Nanobody variants against a plasmid stabilization system protein

Target, a plasmid stabilization system protein from Alphaproteobacteria: MKRPVVWAADATRDALNILSHIAEDDPDVAERIVDLIKAAGTSLGEIPTGRPGPVSGTFEKSLAPLPWILCYAVDDVPDEQRILILRVIHTARSWPKDAWPEQT

Starting nanobody, numbered sequentially along its chain: QLQLVESGGGLVQAGGSMRLSCAASGTELIYWMGWHRQAPGKQRELVARISGNSTKYDDSVKGRFTISRDNTKNTVYLQMNSLKVEDTAVYYCAAQTFDIYDEDYKKLYWGQGTQVTVSS

This is the structural model for those sequences.
């Protein structure tokens, strides 16, 4: 029913880079955005709803209106399937100077 | 977990300069590192912090203090110029780590503090 969600090292680093970049302008907004990214990742364990990704076996969940995508796989481990979040990918350049979650 | 080792404090005459350093050791990812200070009878207050290439300064030190980081180490420096008597305080290195699994687990680590005394 519910699958464990695991963040690969690269995905964790992607999230930290997002936090640090946005915090240049607004640390409180940066933390909120990363909380939303984590919540979206957690929700994949309940309902893995993403489009097929560009690499076979991967999927992409859009975080719209936020400009990020979660790239993930369903990983078969001996005792249960799990969601492995591989990357957090920016969908566009220059998104966030003045426009945080409410702009879209 | 994360340990912070400070160096560089001491006594300096007003108008002088001093450099503090803080090295972080441990395996955790670091969101930001920085410095706070606490003067006698006052609350601990932010002096400066750095995350990536982003810096933030308290207004009272802006233009006089510079925080920098060695990207190959988890080490930050606080260059303090044009020191004033009101800069006298215990200066604490601080770091906040990052853990994607636990937002409520934003761990904040503190150094032991180093005294900076500015004489007139």
């Amino acid at each position: 029913m519910k699958r464990p969600v695991v963040w690969a090292a690269d995905a964790t680093r992607d999230a930290l880079n997002i936090l640090s970049h946005i915090a240049e302008d607004d640390p409180d907004v940066a933390e909120r955005i990363v909380d939303l990214i984590k919540a979206a990742g957690t929700s994949l364990g309940e309902i893995p709803t993403g489009r097929p990704g560009p690499v076979s076996g991967t999927f992409e969940k859009s975080l719209a209106p936020l400009p990020w995508i979660l790239c993930y796989a369903v990983d078969d481990v001996p005792d249960e399937q799990r969601i492995l979040i591989l990357r957090v990918i920016h969908t566009a350049r220059s998104w966030p100077k003045d426009a945080w979650p409410e702009q879209t | 977990q994360l340990q912070l080792v400070e160096s560089g404090g001491g006594l300096v005459q007003a108008g002088g300069s001093m450099r503090l350093s803080c090295a972080a050791s441990g395996t955790e990812l670091i969101y930001w590192m920085g410095w706070h200070r606490q003067a006698p009878g006052k609350q601990r207050e932010l002096v400066a912090r750095i995350s990536g290439n982003s810096t933030k300064y308290d207004d009272s030190v802006k233009g006089r203090f510079t925080i920098s980081r060695d990207n190959t180490k988890n080490t930050v420096y606080l260059q303090m110029n044009s020191l004033k008597v009101e800069d006298t305080a215990v200066y604490y290195c601080a770091a906040q780590t990052f853990d994607i699994y636990d937002e409520d687990y934003k761990k904040l680590y503190w150094g032991q503090g180093t005294q900076v005394t500015v004489s007139s």

All structures and binding outcomes here are computed predictions, not measurements.

Problem: The first round changes binder glutamine 96 to arginine and tyrosine 101 to serine. What happens?

Solution: The modelled interaction gets stronger, and this becomes the working design. Gln96 had no steady partner, whereas Arg96 forms a salt bridge with target Glu31. Ser101 gives up tyrosine's packing against target Val6 and Trp7. The binder shifts, pairing its Arg49 with target Asp28. Better charge matching may explain the gain, though neither replacement is tested alone.

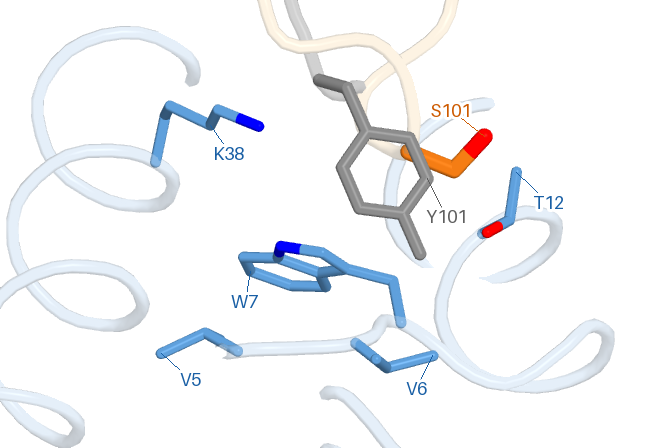
Tyrosine 101 to serine, with the old side chain gray, the new one orange, and target residues including Val6 and Trp7 blue. The close-ups each come from a single predicted structure, whose polar contacts are dashed; the description keeps to bonds found in a majority of the models.

Problem: What follows from changing binder tryptophan 32 to isoleucine and phenylalanine 98 to tryptophan?

Solution: Computed binding holds about level, so the working design stays. Ile32 reaches target Pro27. Trp98 keeps target Leu19 and Val34 while trading Ala15 and Leu16 for Ala23 and Ala30, suggesting that this nonpolar surface accepts either aromatic ring.

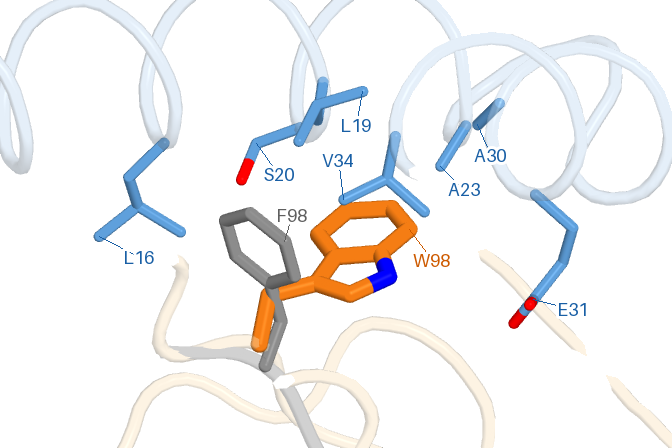
Phenylalanine 98 to tryptophan, beside target Leu19, Ala23, Ala30 and Val34.

Problem: How does the binder fare with glycine 52 to histidine and tyrosine 105 to alanine?

Solution: It is a far poorer predicted binder. Tyr105 lay against target Asp35 and Lys38 and hydrogen bonded to Asp35; the small alanine retains only Lys38. His52 finds no steady partner, and nearby binder Ser54 loses its backbone bond to target Glu24. Either loss could matter.

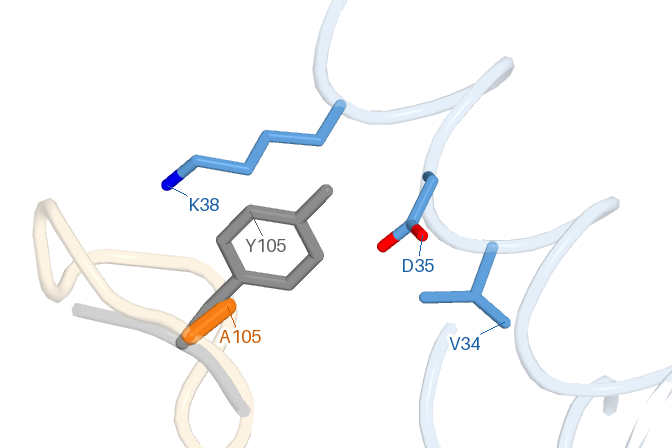
Tyrosine 105 to alanine, with target Val34, Asp35 and Lys38.

Problem: This round takes binder leucine 29 to phenylalanine and serine 51 to aspartate. What is the effect?

Solution: Computed binding goes down. Phe29 extends from target Leu16 to Thr12 and Arg13, but Asp51 loses serine's hydrogen bond to the target's Ala23 backbone. The pose shifts, separating binder Arg49 from target Asp28. A negative charge plausibly suits this acidic stretch poorly.

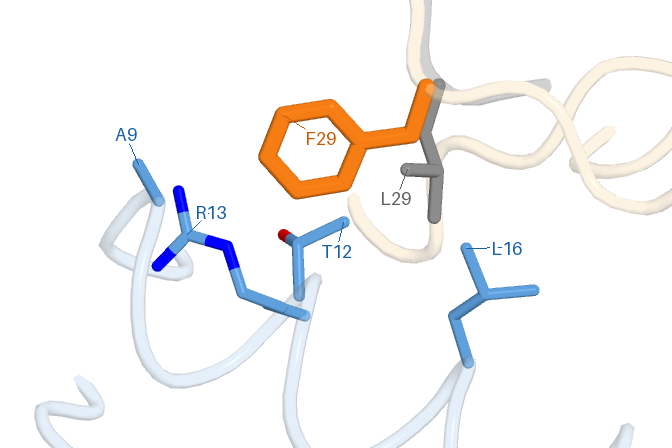
Leucine 29 to phenylalanine near target Thr12, Arg13 and Leu16, with the old binder laid onto the new pose.

Problem: What about binder glutamate 28 to phenylalanine with asparagine 53 to glycine?

Solution: The pair is expected to reduce affinity. Position 28 has no lasting contact either way, and Asn53 only grazed target Glu24. Neighbouring binder Ser54, however, loses its hold on target Glu24 and Asp25, perhaps because glycine loosens the loop.

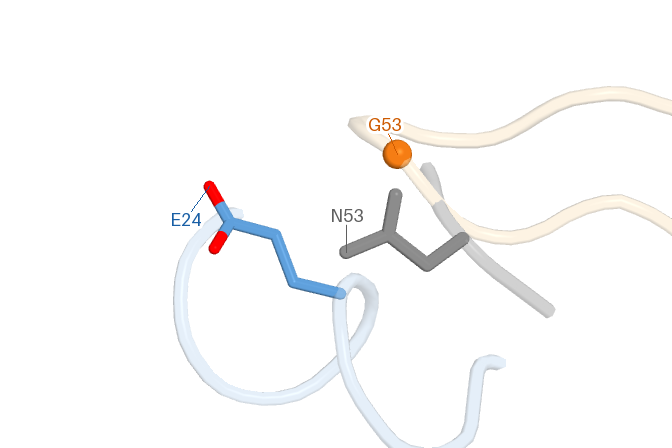
Asparagine 53 to glycine, beside target Glu24.

Problem: How do binder arginine 49 to lysine and aspartate 102 to tryptophan affect the prediction?

Solution: The modelled interaction gets much weaker. Lys49 preserves the salt bridge to target Asp28, and Trp102 adds packing against target Trp7, Thr12 and Ala15. Meanwhile binder Ile100 loses target Trp7, Ala15 and its bond to Lys38, so the bulky ring may be displacing a better-fitting neighbour.

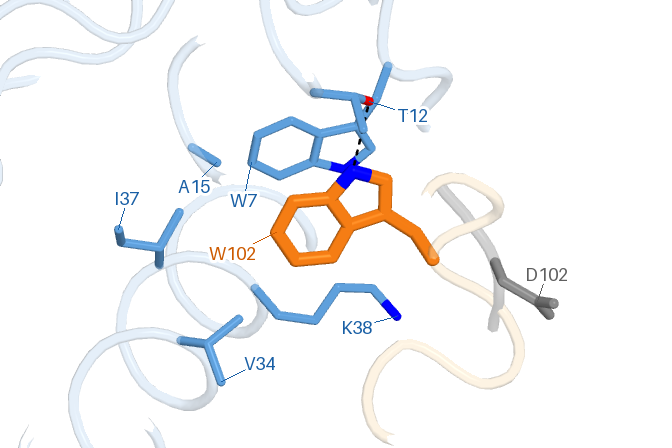
Aspartate 102 to tryptophan, among target Trp7, Thr12, Ala15 and Lys38.

Problem: What comes of changing binder leucine 29 to isoleucine and isoleucine 100 to leucine?

Solution: The result is a poorer predicted binder. Position 29 moves from target Leu16 to Thr12, while Leu100 keeps target Trp7 and Lys38 but loses Thr12 and Ala15. The binder shifts and its Arg49 salt bridge breaks. These side chains are isomers, so their branching probably matters.

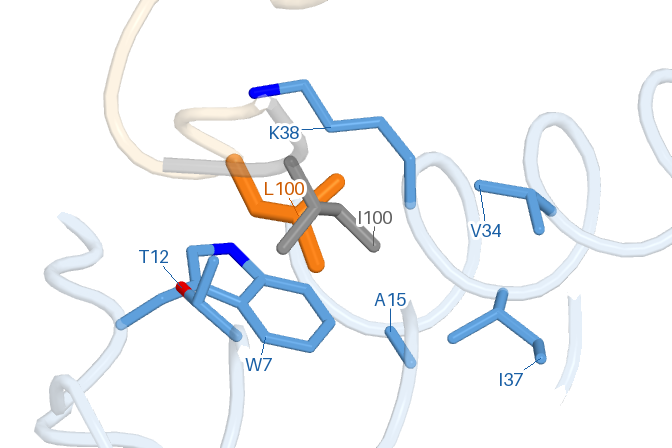
Isoleucine 100 to leucine, with target Trp7, Thr12, Ala15 and Lys38.

Problem: Next come binder phenylalanine 98 to aspartate and glutamate 103 to arginine. What results?

Solution: Computed binding goes down sharply, with no reliable placement of the binder. Phe98 rested against target Ala15, Leu16, Leu19 and Val34, where burying a charge would probably be costly. Glu103 only brushed target Lys38, though an arginine there might repel it.

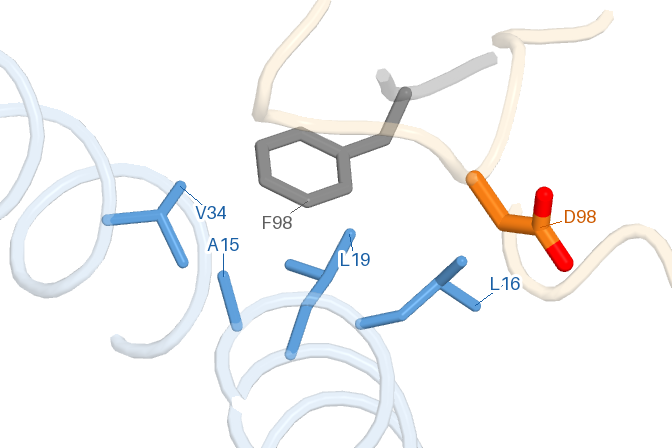
Phenylalanine 98 to aspartate, laid onto the earlier pose near target Ala15, Leu16, Leu19 and Val34.

Problem: How does the binder respond to tyrosine 31 to isoleucine and serine 101 to histidine?

Solution: These replacements are expected to enhance affinity, and both enter the working design. Ile31 gives up tyrosine's contacts with target Leu19 and Glu31, while His101 gains a hydrogen bond to the target's Trp7 backbone. Binder Trp32 and Arg49 settle against target Pro27, possibly helped by the smaller residue at 31.

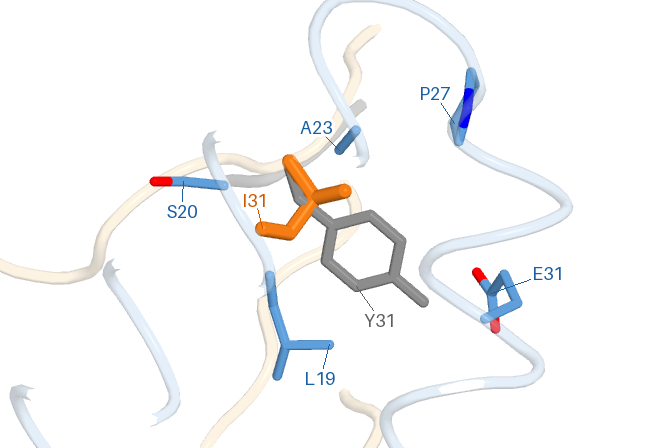
Tyrosine 31 to isoleucine, with target Leu19, Ser20, Ala23 and Glu31.

Problem: What do binder arginine 49 to tyrosine and glutamate 103 to tryptophan do?

Solution: The modelled interaction becomes far weaker, and no dependable pose emerges. Tyrosine cannot reproduce arginine's salt bridge to target Asp28, and Trp103 adds bulk where there was little contact. Without a pose, the cause remains uncertain.

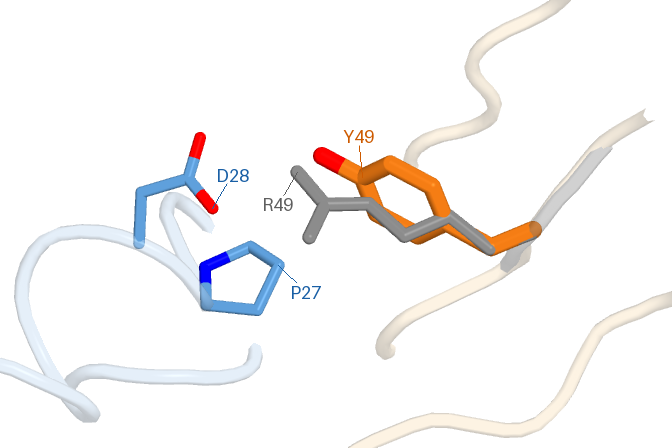
Arginine 49 to tyrosine, laid onto the earlier pose beside target Pro27 and Asp28.

Problem: This round changes binder serine 51 to arginine and glutamate 103 to alanine. How does it fare?

Solution: Predicted binding falls steeply, leaving the binder's position unresolved. Ser51 sat against target Pro27 and bonded to the backbone of target Ala23 and Glu24, a close fit that may leave no room for arginine. Losing the charge at 103 could also contribute.

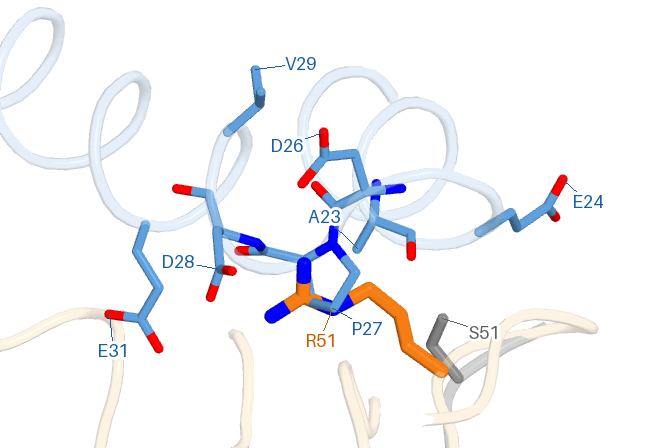
Serine 51 to arginine, laid onto the earlier pose near target Ala23, Glu24 and Pro27.

Problem: What happens with binder asparagine 53 to histidine and histidine 101 to serine?

Solution: Computed binding goes up, and both replacements are carried forward. His53 keeps asparagine's bonds to target Glu24 and Asp25, while Ser101 drops the bond to target Trp7. Those contacts do not explain the gain, but new hydrogen bonds from binder Trp32 and Lys106 to target Glu31 may.

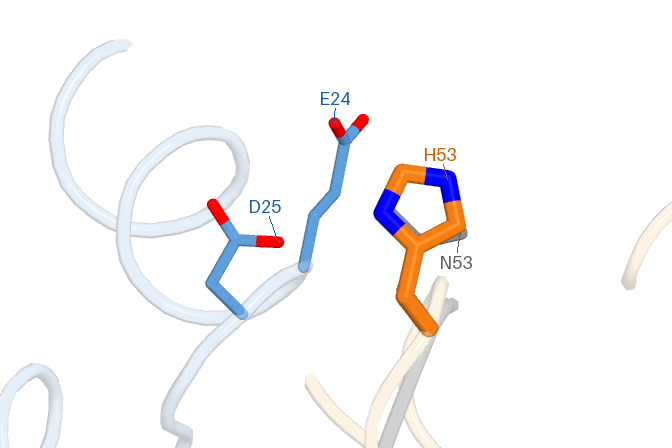
Asparagine 53 to histidine, beside target Glu24 and Asp25.

Problem: What is the effect of binder phenylalanine 98 to asparagine with serine 101 to methionine?

Solution: The variant is a much poorer predicted binder. Phe98 covered target Leu19, Ala30, Glu31 and Val34, whereas the small, polar Asn98 reaches only Leu19. Met101 adds packing against target Trp7 and Thr12, apparently without making up for the missing ring.

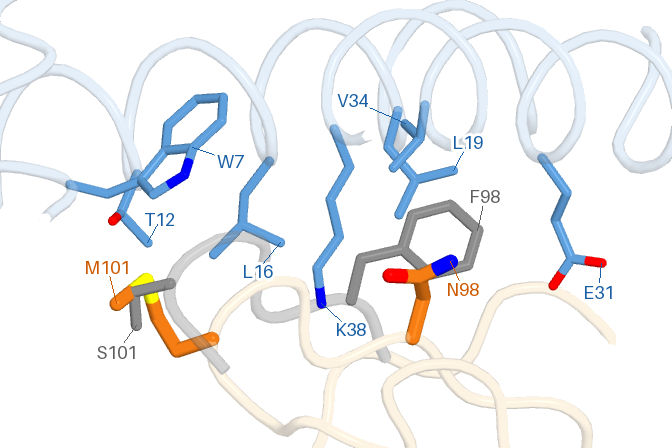
Phenylalanine 98 to asparagine and serine 101 to methionine, with target Trp7, Thr12, Leu19 and Val34.

Problem: How about binder leucine 29 to tyrosine and serine 51 to tyrosine?

Solution: Together they are expected to reduce affinity greatly. Tyr29 trades target Ser20 for Thr12. Tyr51 reaches target Glu31 but forfeits the bond to the Ala23 backbone. The pose shifts, with binder Arg49 switching from target Asp28 to Glu31, which suggests that the larger rings do not fit the earlier arrangement.

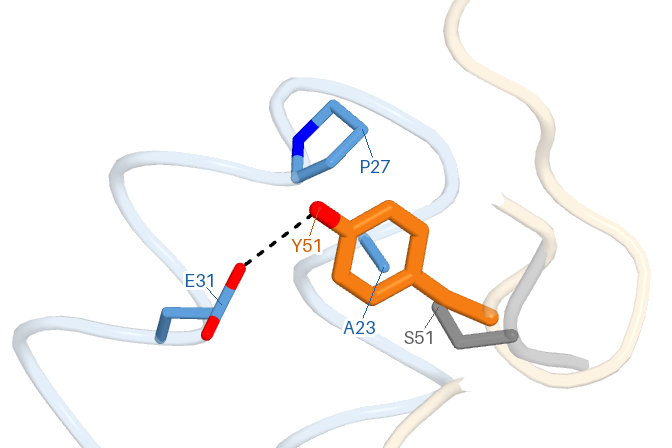
Serine 51 to tyrosine near target Ala23, Pro27 and Glu31, with the old binder laid onto the new pose.

Problem: This round takes binder leucine 29 to valine and arginine 49 to isoleucine. What follows?

Solution: The modelled interaction is essentially unchanged, and the working design stands. Val29 still touches target Leu16, and Ile49 target Pro27. The salt bridge to target Asp28 disappears, but one between binder Lys56 and target Asp26 may compensate.

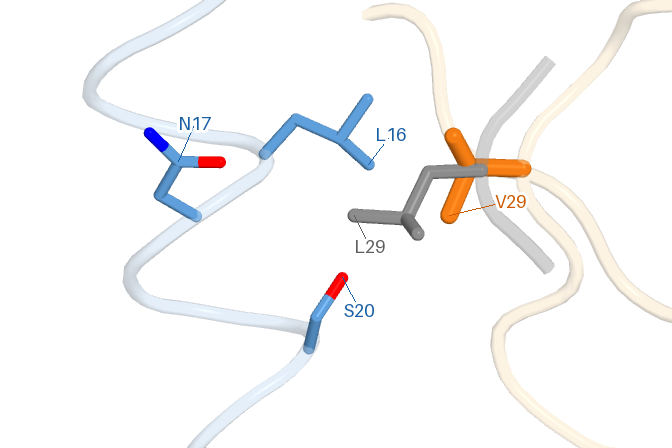
Leucine 29 to valine, beside target Leu16, Asn17 and Ser20.

Problem: Where do binder serine 54 to tyrosine and isoleucine 100 to lysine lead?

Solution: Computed binding goes far down, without a trustworthy pose. Ile100 nestled among target Trp7, Thr12, Ala15, Ile37 and Lys38, a largely nonpolar site with a positive edge that probably disfavors lysine. Tyr54 might also disturb serine's close approach to target Glu24 and Asp25.

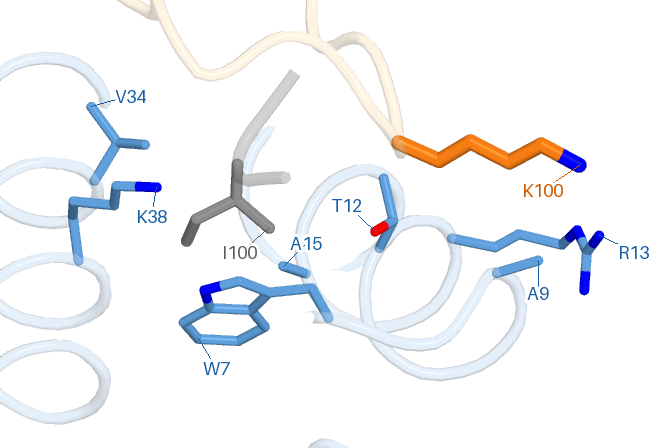
Isoleucine 100 to lysine, laid onto the earlier pose near target Trp7, Thr12, Ala15 and Lys38.

Problem: What results from binder serine 51 to leucine and phenylalanine 98 to histidine?

Solution: The modelled interaction gets much weaker. Leucine's side chain cannot hydrogen bond to the target's Ala23 backbone, and binder His53 and Ser54 lose their backbone bonds to target Glu24. His98 keeps target Leu19 and bonds to Glu31 but leaves Ala30 and Val34. Both replacements plausibly contribute.

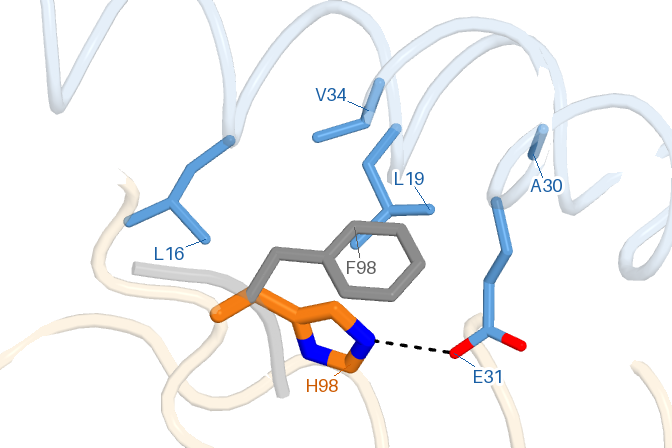
Phenylalanine 98 to histidine, with target Leu19, Ala30, Glu31 and Val34.

The best design overall comes from the twelfth round and is a far better predicted binder than the start. It carries tyrosine 31 to isoleucine, asparagine 53 to histidine, glutamine 96 to arginine and tyrosine 101 to serine.

Final sequence: QLQLVESGGGLVQAGGSMRLSCAASGTELIIWMGWHRQAPGKQRELVARISGHSTKYDDSVKGRFTISRDNTKNTVYLQMNSLKVEDTAVYYCAARTFDISDEDYKKLYWGQGTQVTVSS

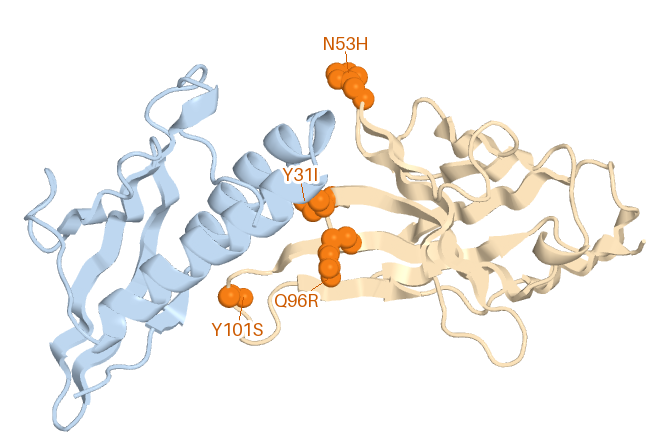
The whole final complex, with the target pale blue, the binder pale orange, and side chains that differ from the start as orange spheres.

What does this target want from a binder? Because replacements came in pairs, each preference is an inference. The predictions favor two nonpolar anchors in CDR3: a large aromatic at 98 against target Leu19 and Val34, and isoleucine at 100 beside target Trp7. They also favor binder Tyr105 against target Asp35, and positive Arg96 and Lys106 facing the target's acidic Glu31 and Asp35.

In CDR2, the predictions favor a small hydrogen-bonding serine at 51, with His53 and Ser54 close to the backbone of target Glu24. Binder Trp32 and Arg49 cover target Pro27, though isoleucine appears tolerated at either position, and leucine or valine at binder 29 suits target Leu16. They disfavor polar or charged residues at binder 98, lysine at 100, bulk at 102, and larger or charged side chains at 51, even when these bring new contacts.